# Shaping a nanobody against a plant BMT5-like domain

The starting design is a nanobody set against a flowering plant's 25S rRNA (uridine-N(3))-methyltransferase BMT5-like domain-containing protein.

Target sequence: MGEIFKLDNELGESEKWIQHYSSHHKILLVGEGDFSFAACSAKSFGSADNKVATSLDSKELLMAKYSRAASNLKELEESGCTILHEVDAHTMSQHPMLYSKSFDRIVFNFPHAGFHFNYREHDLFLIQRHQELVRGFLKSAMNMLKENGEIHVTHKTAYPFNRWEIEMLGVGFGLRLVEKVPFYLWHYPGYQNKRGDGSRCDESFPVGVCSSFKFAKK

Starting nanobody: QVQLVETGGGLVQAGGSLRLSCAASGSILFINEMGWFRQAPGKEREFVATITQRGYRTYYADSVKGRFTISRDNGKNMVYLQMHSLKPEDTAIYYCAANDSDYGDSGDYKVYWGQGTQVTVSS

The predicted pose of the binder on its target:
């Protein structure tokens, strides 16, 4: 089924796909860890001139946290990707490099507001903090989305993560859920889902059962 | 490997103000959140206010919203709690805390605590 999308003669170059993402899409990647998802995408497309990859970390902190960050950033730069550091999902639509741009795809993989000391993932207080992050992301992303674009949130769907109610958060902003599809880490060669916080920040976490929630404007 | 030292506690009359400071030292690069907890005699330690390492997002207990303000310096090794409109029920030992917990699956929580500083609010 996916092979039928390999060619697009309208643009004079072969269109390339990795799952839901086309080499021809203008893509904003939000909340990157070690930038391995962006790097995986750039390798699949062969170039990344129309891709913007962002994370909340400063470049200095990123380099201290992740062993592969330097090589991933170098690869992205060589592919023509715009890399932005210290970009907060809550305010990204006001960022000097982003405020005038719109995107075909805006992607946030595994948003997580971090742990609040000894609270656990099932505690309502912590779930509410995660929901506030997702709300802030959706609000900003709506202001940056092309009319026929999509916002993608990839999220674990087993308990207690199902209690984040991702679909309801999107509907609450007047978005519609276009599709909810299973997410498989092996579909993205080289992507490593990093813990991202604390002294084990460079270790992967198990994704378990998870889905990509695809939202569009009405 | 993280050490926290609180200062600024003391005795103050109801309606008064105090500013607490916390100096962090050691392996602080990976601390993701810092803040203040308090413990009154005979009660459990309770959350007061926290501030994140990145984005400077703040969180407050309902009992202190609008009266207390948490902040940190750009070097990220000092955290402050500005307290206004103090009430006798704010009387407690105030502890600085630093969170090195990760997005983990097995409870690898590492929270560093200061020694505490006494705040006493007279009626």

Numbering runs sequentially along each chain. All structures and outcomes here are a model's predictions, unverified by experiment.

The binder's CDR3 lies along target loops bearing F115, F117, R195 and R200. CDR1 and CDR2 reach the target's helical L61 and R129, while framework residues help cover its H116 and F117.

## A to W at position 97, S to T at position 101

In CDR3, A97 rests on the target's F117 and S101 on its F115. What do larger side chains do here?

The candidate is predicted to impair binding and is set aside. Its pose is too uncertain to read, though tryptophan may crowd F117.

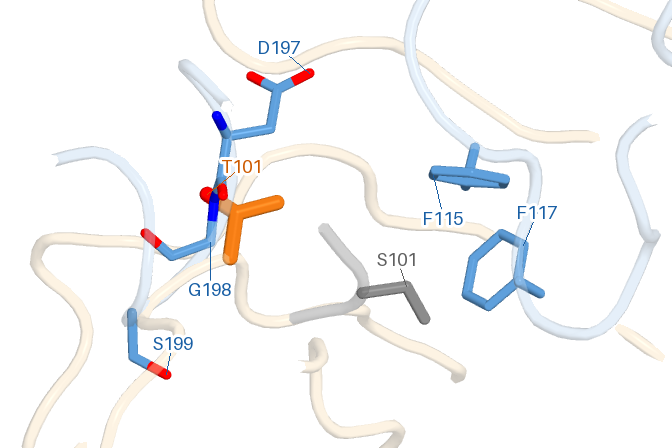
S to T at position 101, overlaid on the earlier pose near target F115 and F117, with the old side chain gray, the new orange and the target blue. These views use one predicted model apiece and draw its polar contacts as dashes; the text counts only contacts that most of the models share.

## D to S at position 102

D102 forms salt bridges with the target's R195 and R200. How does a small, neutral residue compare?

Predicted affinity increases, making this the best design so far. S102 lies against R195 and hydrogen-bonds to the target's D197 backbone. Removing a negative charge near D197 may let the loop settle closer.

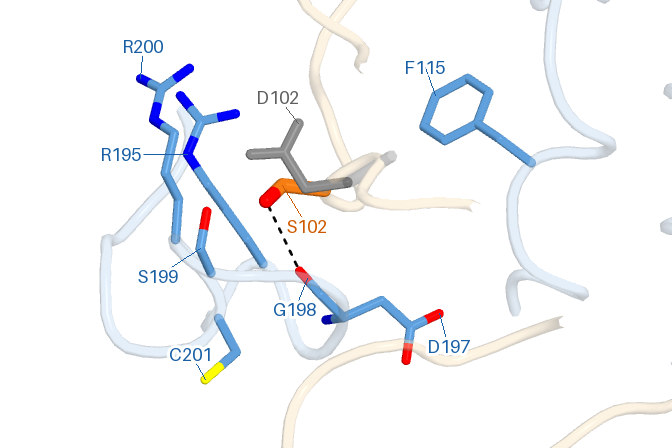
D to S at position 102, beside target R195, D197 and R200.

## S to R at position 101, G to Y at position 104

S101 touches the target's F115, while G104 grazes its F115, R195 and F205. What follows when both grow?

The pair is computed to be favorable and is carried forward. R101 keeps the F115 contact and hydrogen-bonds to the target backbone at F117 and Y119. Y104 nestles among the target's H112, K156, F161 and F205. Either or both could explain the gain.

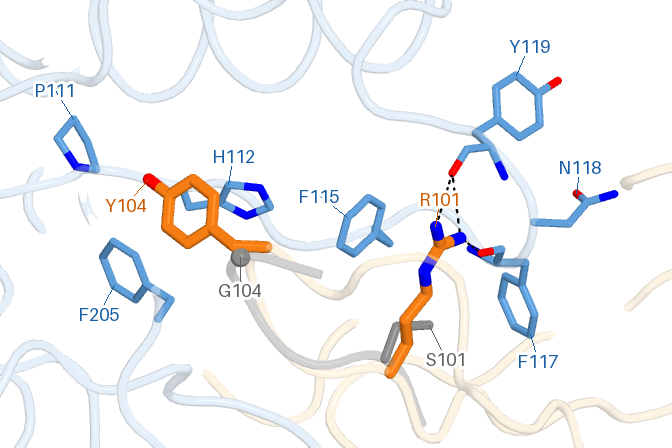
S to R at position 101 and G to Y at position 104, near target H112, F115, Y119 and F205.

## R to Y at position 54, R to V at position 101

R54, in CDR2, pairs with the target's D57 and D197, and R101 bonds to target backbone. Can uncharged residues serve?

Predicted affinity decreases sharply, so both arginines stay. Y54 hydrogen-bonds to the target's S58 but forms no salt bridges, and V101 retains only the F115 contact. Both losses plausibly matter.

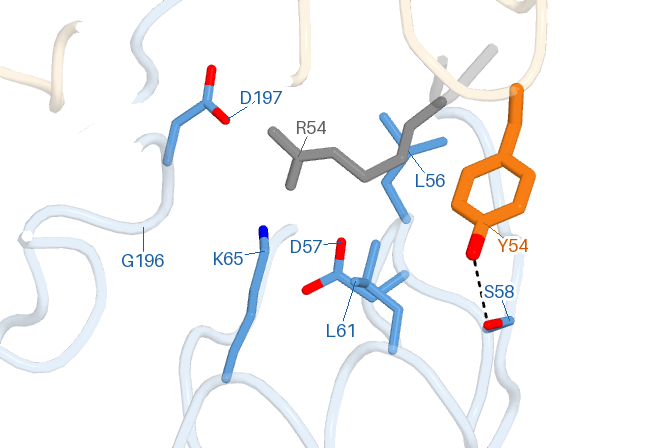
R to Y at position 54, near target D57, S58 and D197.

## Q to R at position 53, D to I at position 108

Q53 only brushes the target's L61, and D108 its R200. Does their chemistry matter?

Predicted binding is essentially unchanged, and neither substitution is kept. R53 finds no lasting partner and I108 still skims R200, suggesting that both sites are peripheral.

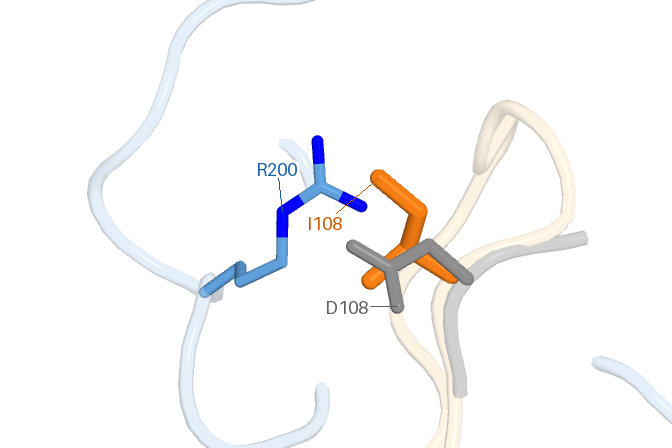
D to I at position 108, beside target R200.

## N to G at position 99, Y to R at position 104

N99 bonds to the target's F115 backbone and touches its F117, while Y104 sits among aromatic rings. How do glycine and arginine fare?

This candidate underperforms badly in silico and is dropped. G99 loses the hydrogen bond. R104 reaches the target's F110 backbone but leaves its K156 and F161, perhaps disfavored by the lysine's like charge.

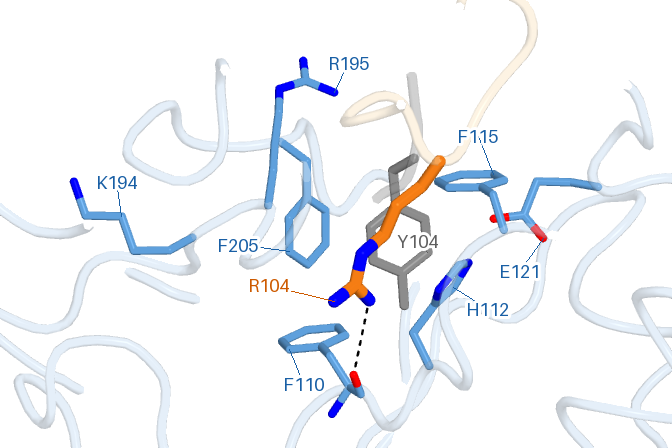
Y to R at position 104, near target F110, H112 and F205.

## Y to K at position 103, V to I at position 111

Y103 lies against the target's H112, G114 and R195 through D197, while V111 touches its F117. What does this pair change?

It is expected to enhance affinity and becomes the best design so far. K103 keeps most of those contacts and hydrogen-bonds to the H112 backbone, and its charge may suit D197. I111 extends to the target's N118. Their contributions cannot be separated.

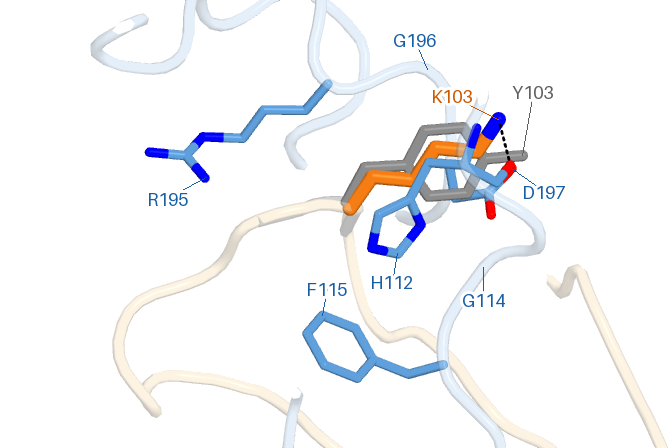
Y to K at position 103, near target H112, R195 and D197.

## E to F at position 33, A to L at position 98

E33, in CDR1, touches the target's F117 and forms a salt bridge with its R129. A98 hardly reaches F117. What do larger hydrophobic residues offer?

They are computed to be strongly unfavorable and are discarded. F33 still meets F117, but L98 makes no stable contact. Losing the salt bridge is a likely cost.

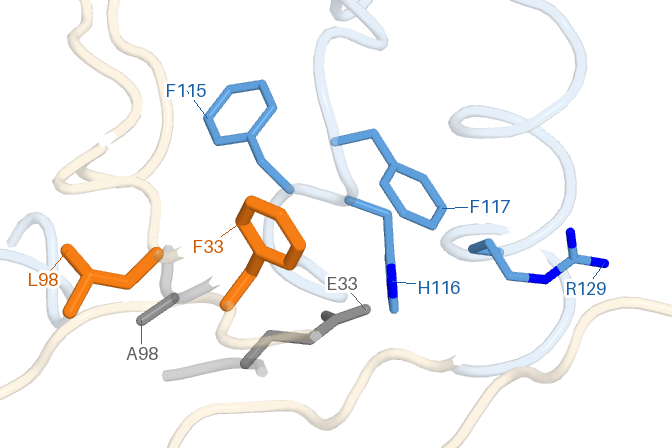
E to F at position 33 and A to L at position 98, near target F117 and R129.

## R to S at position 101, Y to G at position 104

R101 bonds to the target's F117 and Y119 backbone, and Y104 contacts its F161 and F205. With K103 present, what does restoring the original residues do?

Predicted affinity falls steeply, so the reversal is rejected. Those bonds vanish and G104 leaves the aromatic patch nearly bare, suggesting that the larger pair still matters.

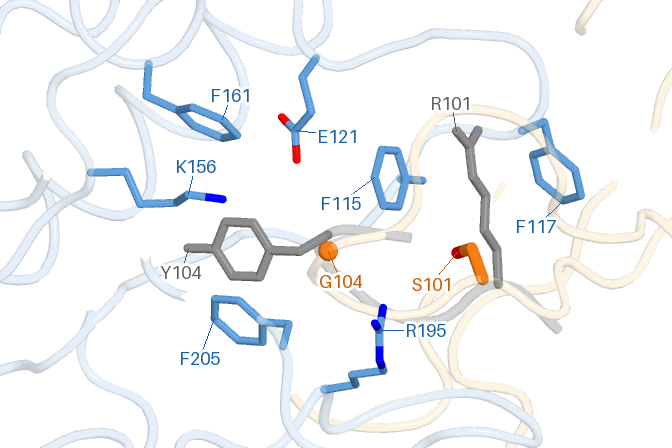
R to S at position 101 and Y to G at position 104, near target F117, F161 and F205.

## R to I at position 101

R101 both rests on the target's F115 and bonds to nearby backbone. Is hydrophobic contact enough?

This lone substitution is predicted to impair binding severely, and arginine stays. I101 touches F115, but its side chain cannot donate hydrogen bonds. Arginine's long reach and polar tip probably account for the difference.

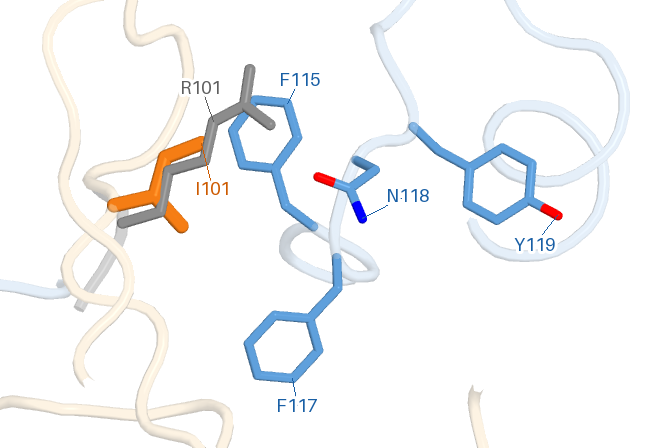
R to I at position 101, beside target F115, F117 and Y119.

## R to H at position 54, A to V at position 98

R54 bridges the target's D57 and D197, though close to its positive K65. A98 skims the target's F117. How do histidine and valine compare?

The candidate underperforms in silico and is not kept. H54 hydrogen-bonds to D57, probably a poor exchange for the salt bridges. V98 adds little contact.

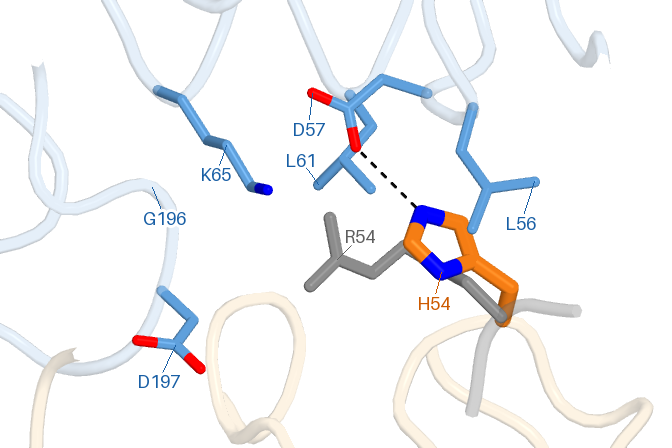
R to H at position 54, near target D57, K65 and D197.

## F to A at position 30, N to L at position 99

F30, in CDR1, spans the target's L61, A64, K65, G198 and S199. N99 bonds to its F115 backbone. What happens with aliphatic replacements?

They are expected to reduce affinity and are left behind. A30 reaches only S199, while L99 touches F115 and F117 without the hydrogen bond. Either loss could be responsible.

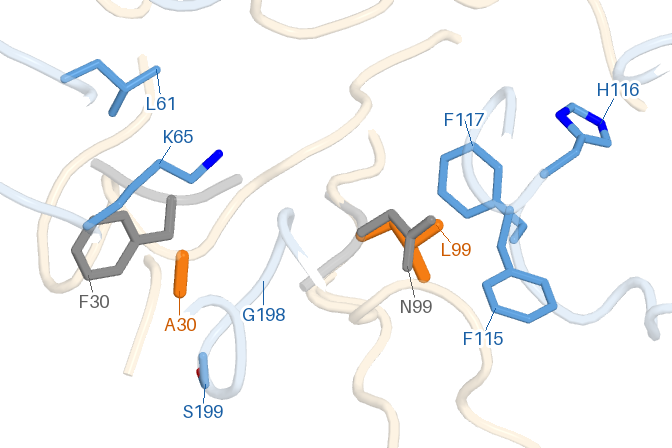
F to A at position 30 and N to L at position 99, near target L61, K65 and F115.

## Y to D at position 109

Y109, late in CDR3, leans on the target's N118. Would an acid suit this spot?

The substitution is computed to be unfavorable, so tyrosine remains. D109 holds no consistent contact, probably because it is too short to replace the ring.

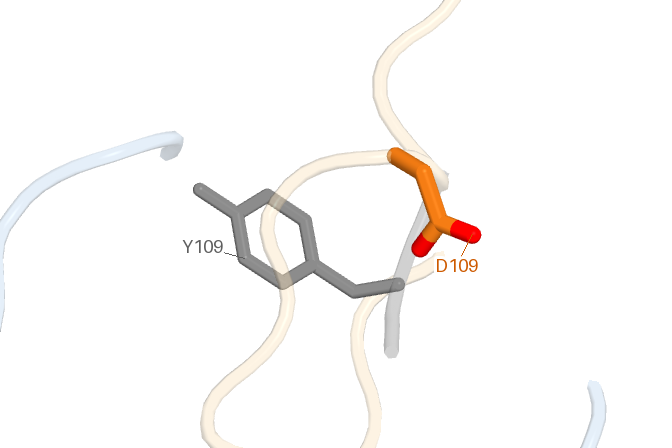
Y to D at position 109, with the old binder overlaid on the new pose and no target residue near enough to draw.

## Y to R at position 59, R to S at position 101

Y59, in CDR2, touches the target's F125 and hydrogen-bonds to its R129. R101 grips the target backbone. What if arginine leaves one site and appears at the other?

A large drop in affinity is predicted, and the candidate is rejected. R59 loses R129, and the binder's E33 loses its salt bridge there too, possibly through competition between arginines. S101 again gives up the bonds to target F117 and Y119.

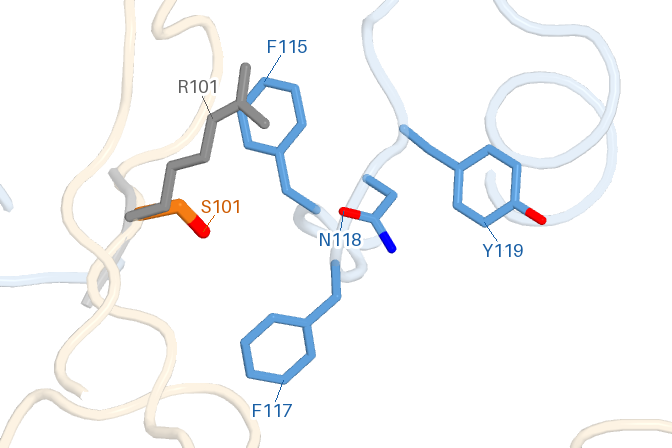
R to S at position 101, beside target F115, F117 and Y119.

## L to K at position 29, E to M at position 33

L29 contacts the target's L61, and E33 pairs with its R129. How does CDR1 respond to replacing both?

The pair is expected to reduce affinity greatly and is discarded. No reliable pose emerges, so contacts cannot explain the result, although methionine, like phenylalanine, cannot form the salt bridge.

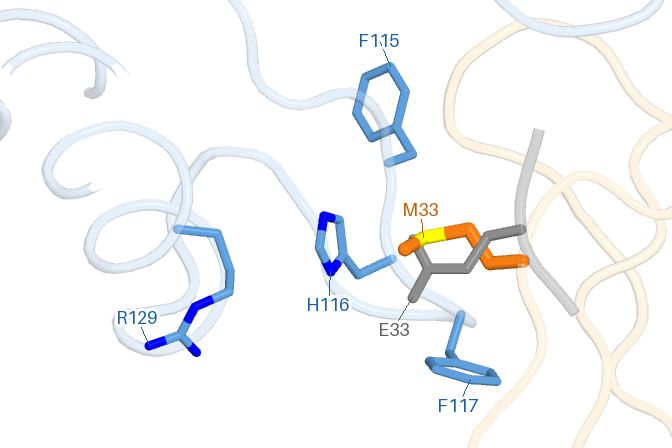
E to M at position 33, near target F117 and R129.

## Y to D at position 59, D to P at position 100

Y59 meets the target's F125 and R129, and D100 hydrogen-bonds to its S199. What do aspartate and proline bring?

Predicted affinity decreases, and neither is adopted. D59 gains a salt bridge with R129 but leaves F125, while P100 loses the S199 bonds. The new bridge apparently cannot cover the losses.

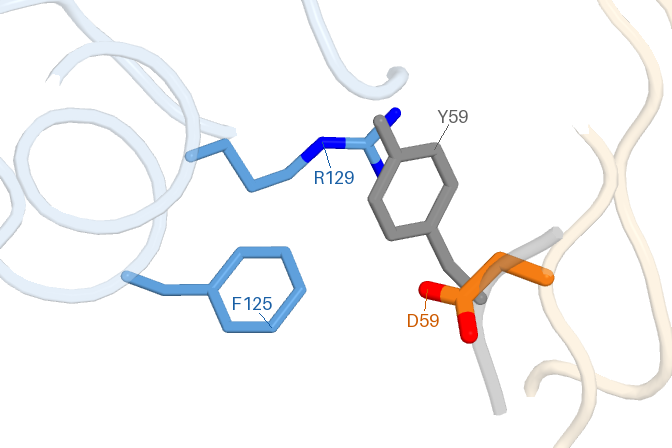
Y to D at position 59, beside target F125 and R129.

## What this target wants from a binder

The best design overall carries R101, S102, K103, Y104 and I111. It far outperforms the start in silico, with a confidently modelled interface.

Final nanobody: QVQLVETGGGLVQAGGSLRLSCAASGSILFINEMGWFRQAPGKEREFVATITQRGYRTYYADSVKGRFTISRDNGKNMVYLQMHSLKPEDTAIYYCAANDRSKYDSGDYKIYWGQGTQVTVSS

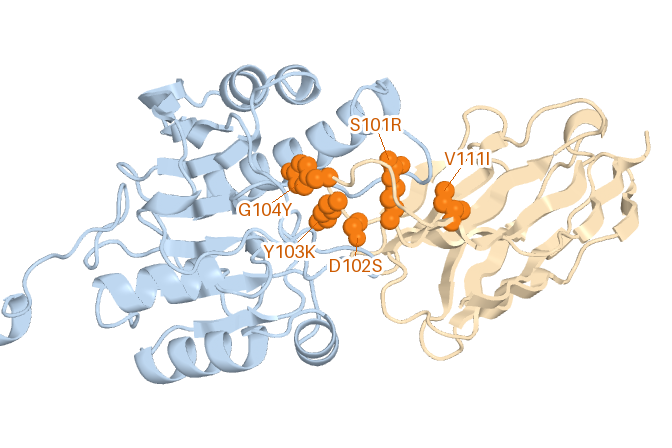
The final complex, with the target pale blue, the binder pale orange and the changed side chains as orange spheres.

The predictions favor a CDR3 that bonds to the target's loop backbone, using a long hydrogen-bond donor at binder position 101 and a small polar residue at 102. They also favor tyrosine at 109. Support for an aromatic at 104, lysine at 103 and isoleucine at 111 comes only from paired substitutions.

Paired results likewise favor keeping an acid at binder position 33 for the target's R129, arginine at 54 for its D57 and D197, aromatics at 30 and 59, and hydrogen-bonding residues at 99 and 100. The predictions argue against trading these polar contacts for hydrophobic bulk, and hint that position 97 should stay small.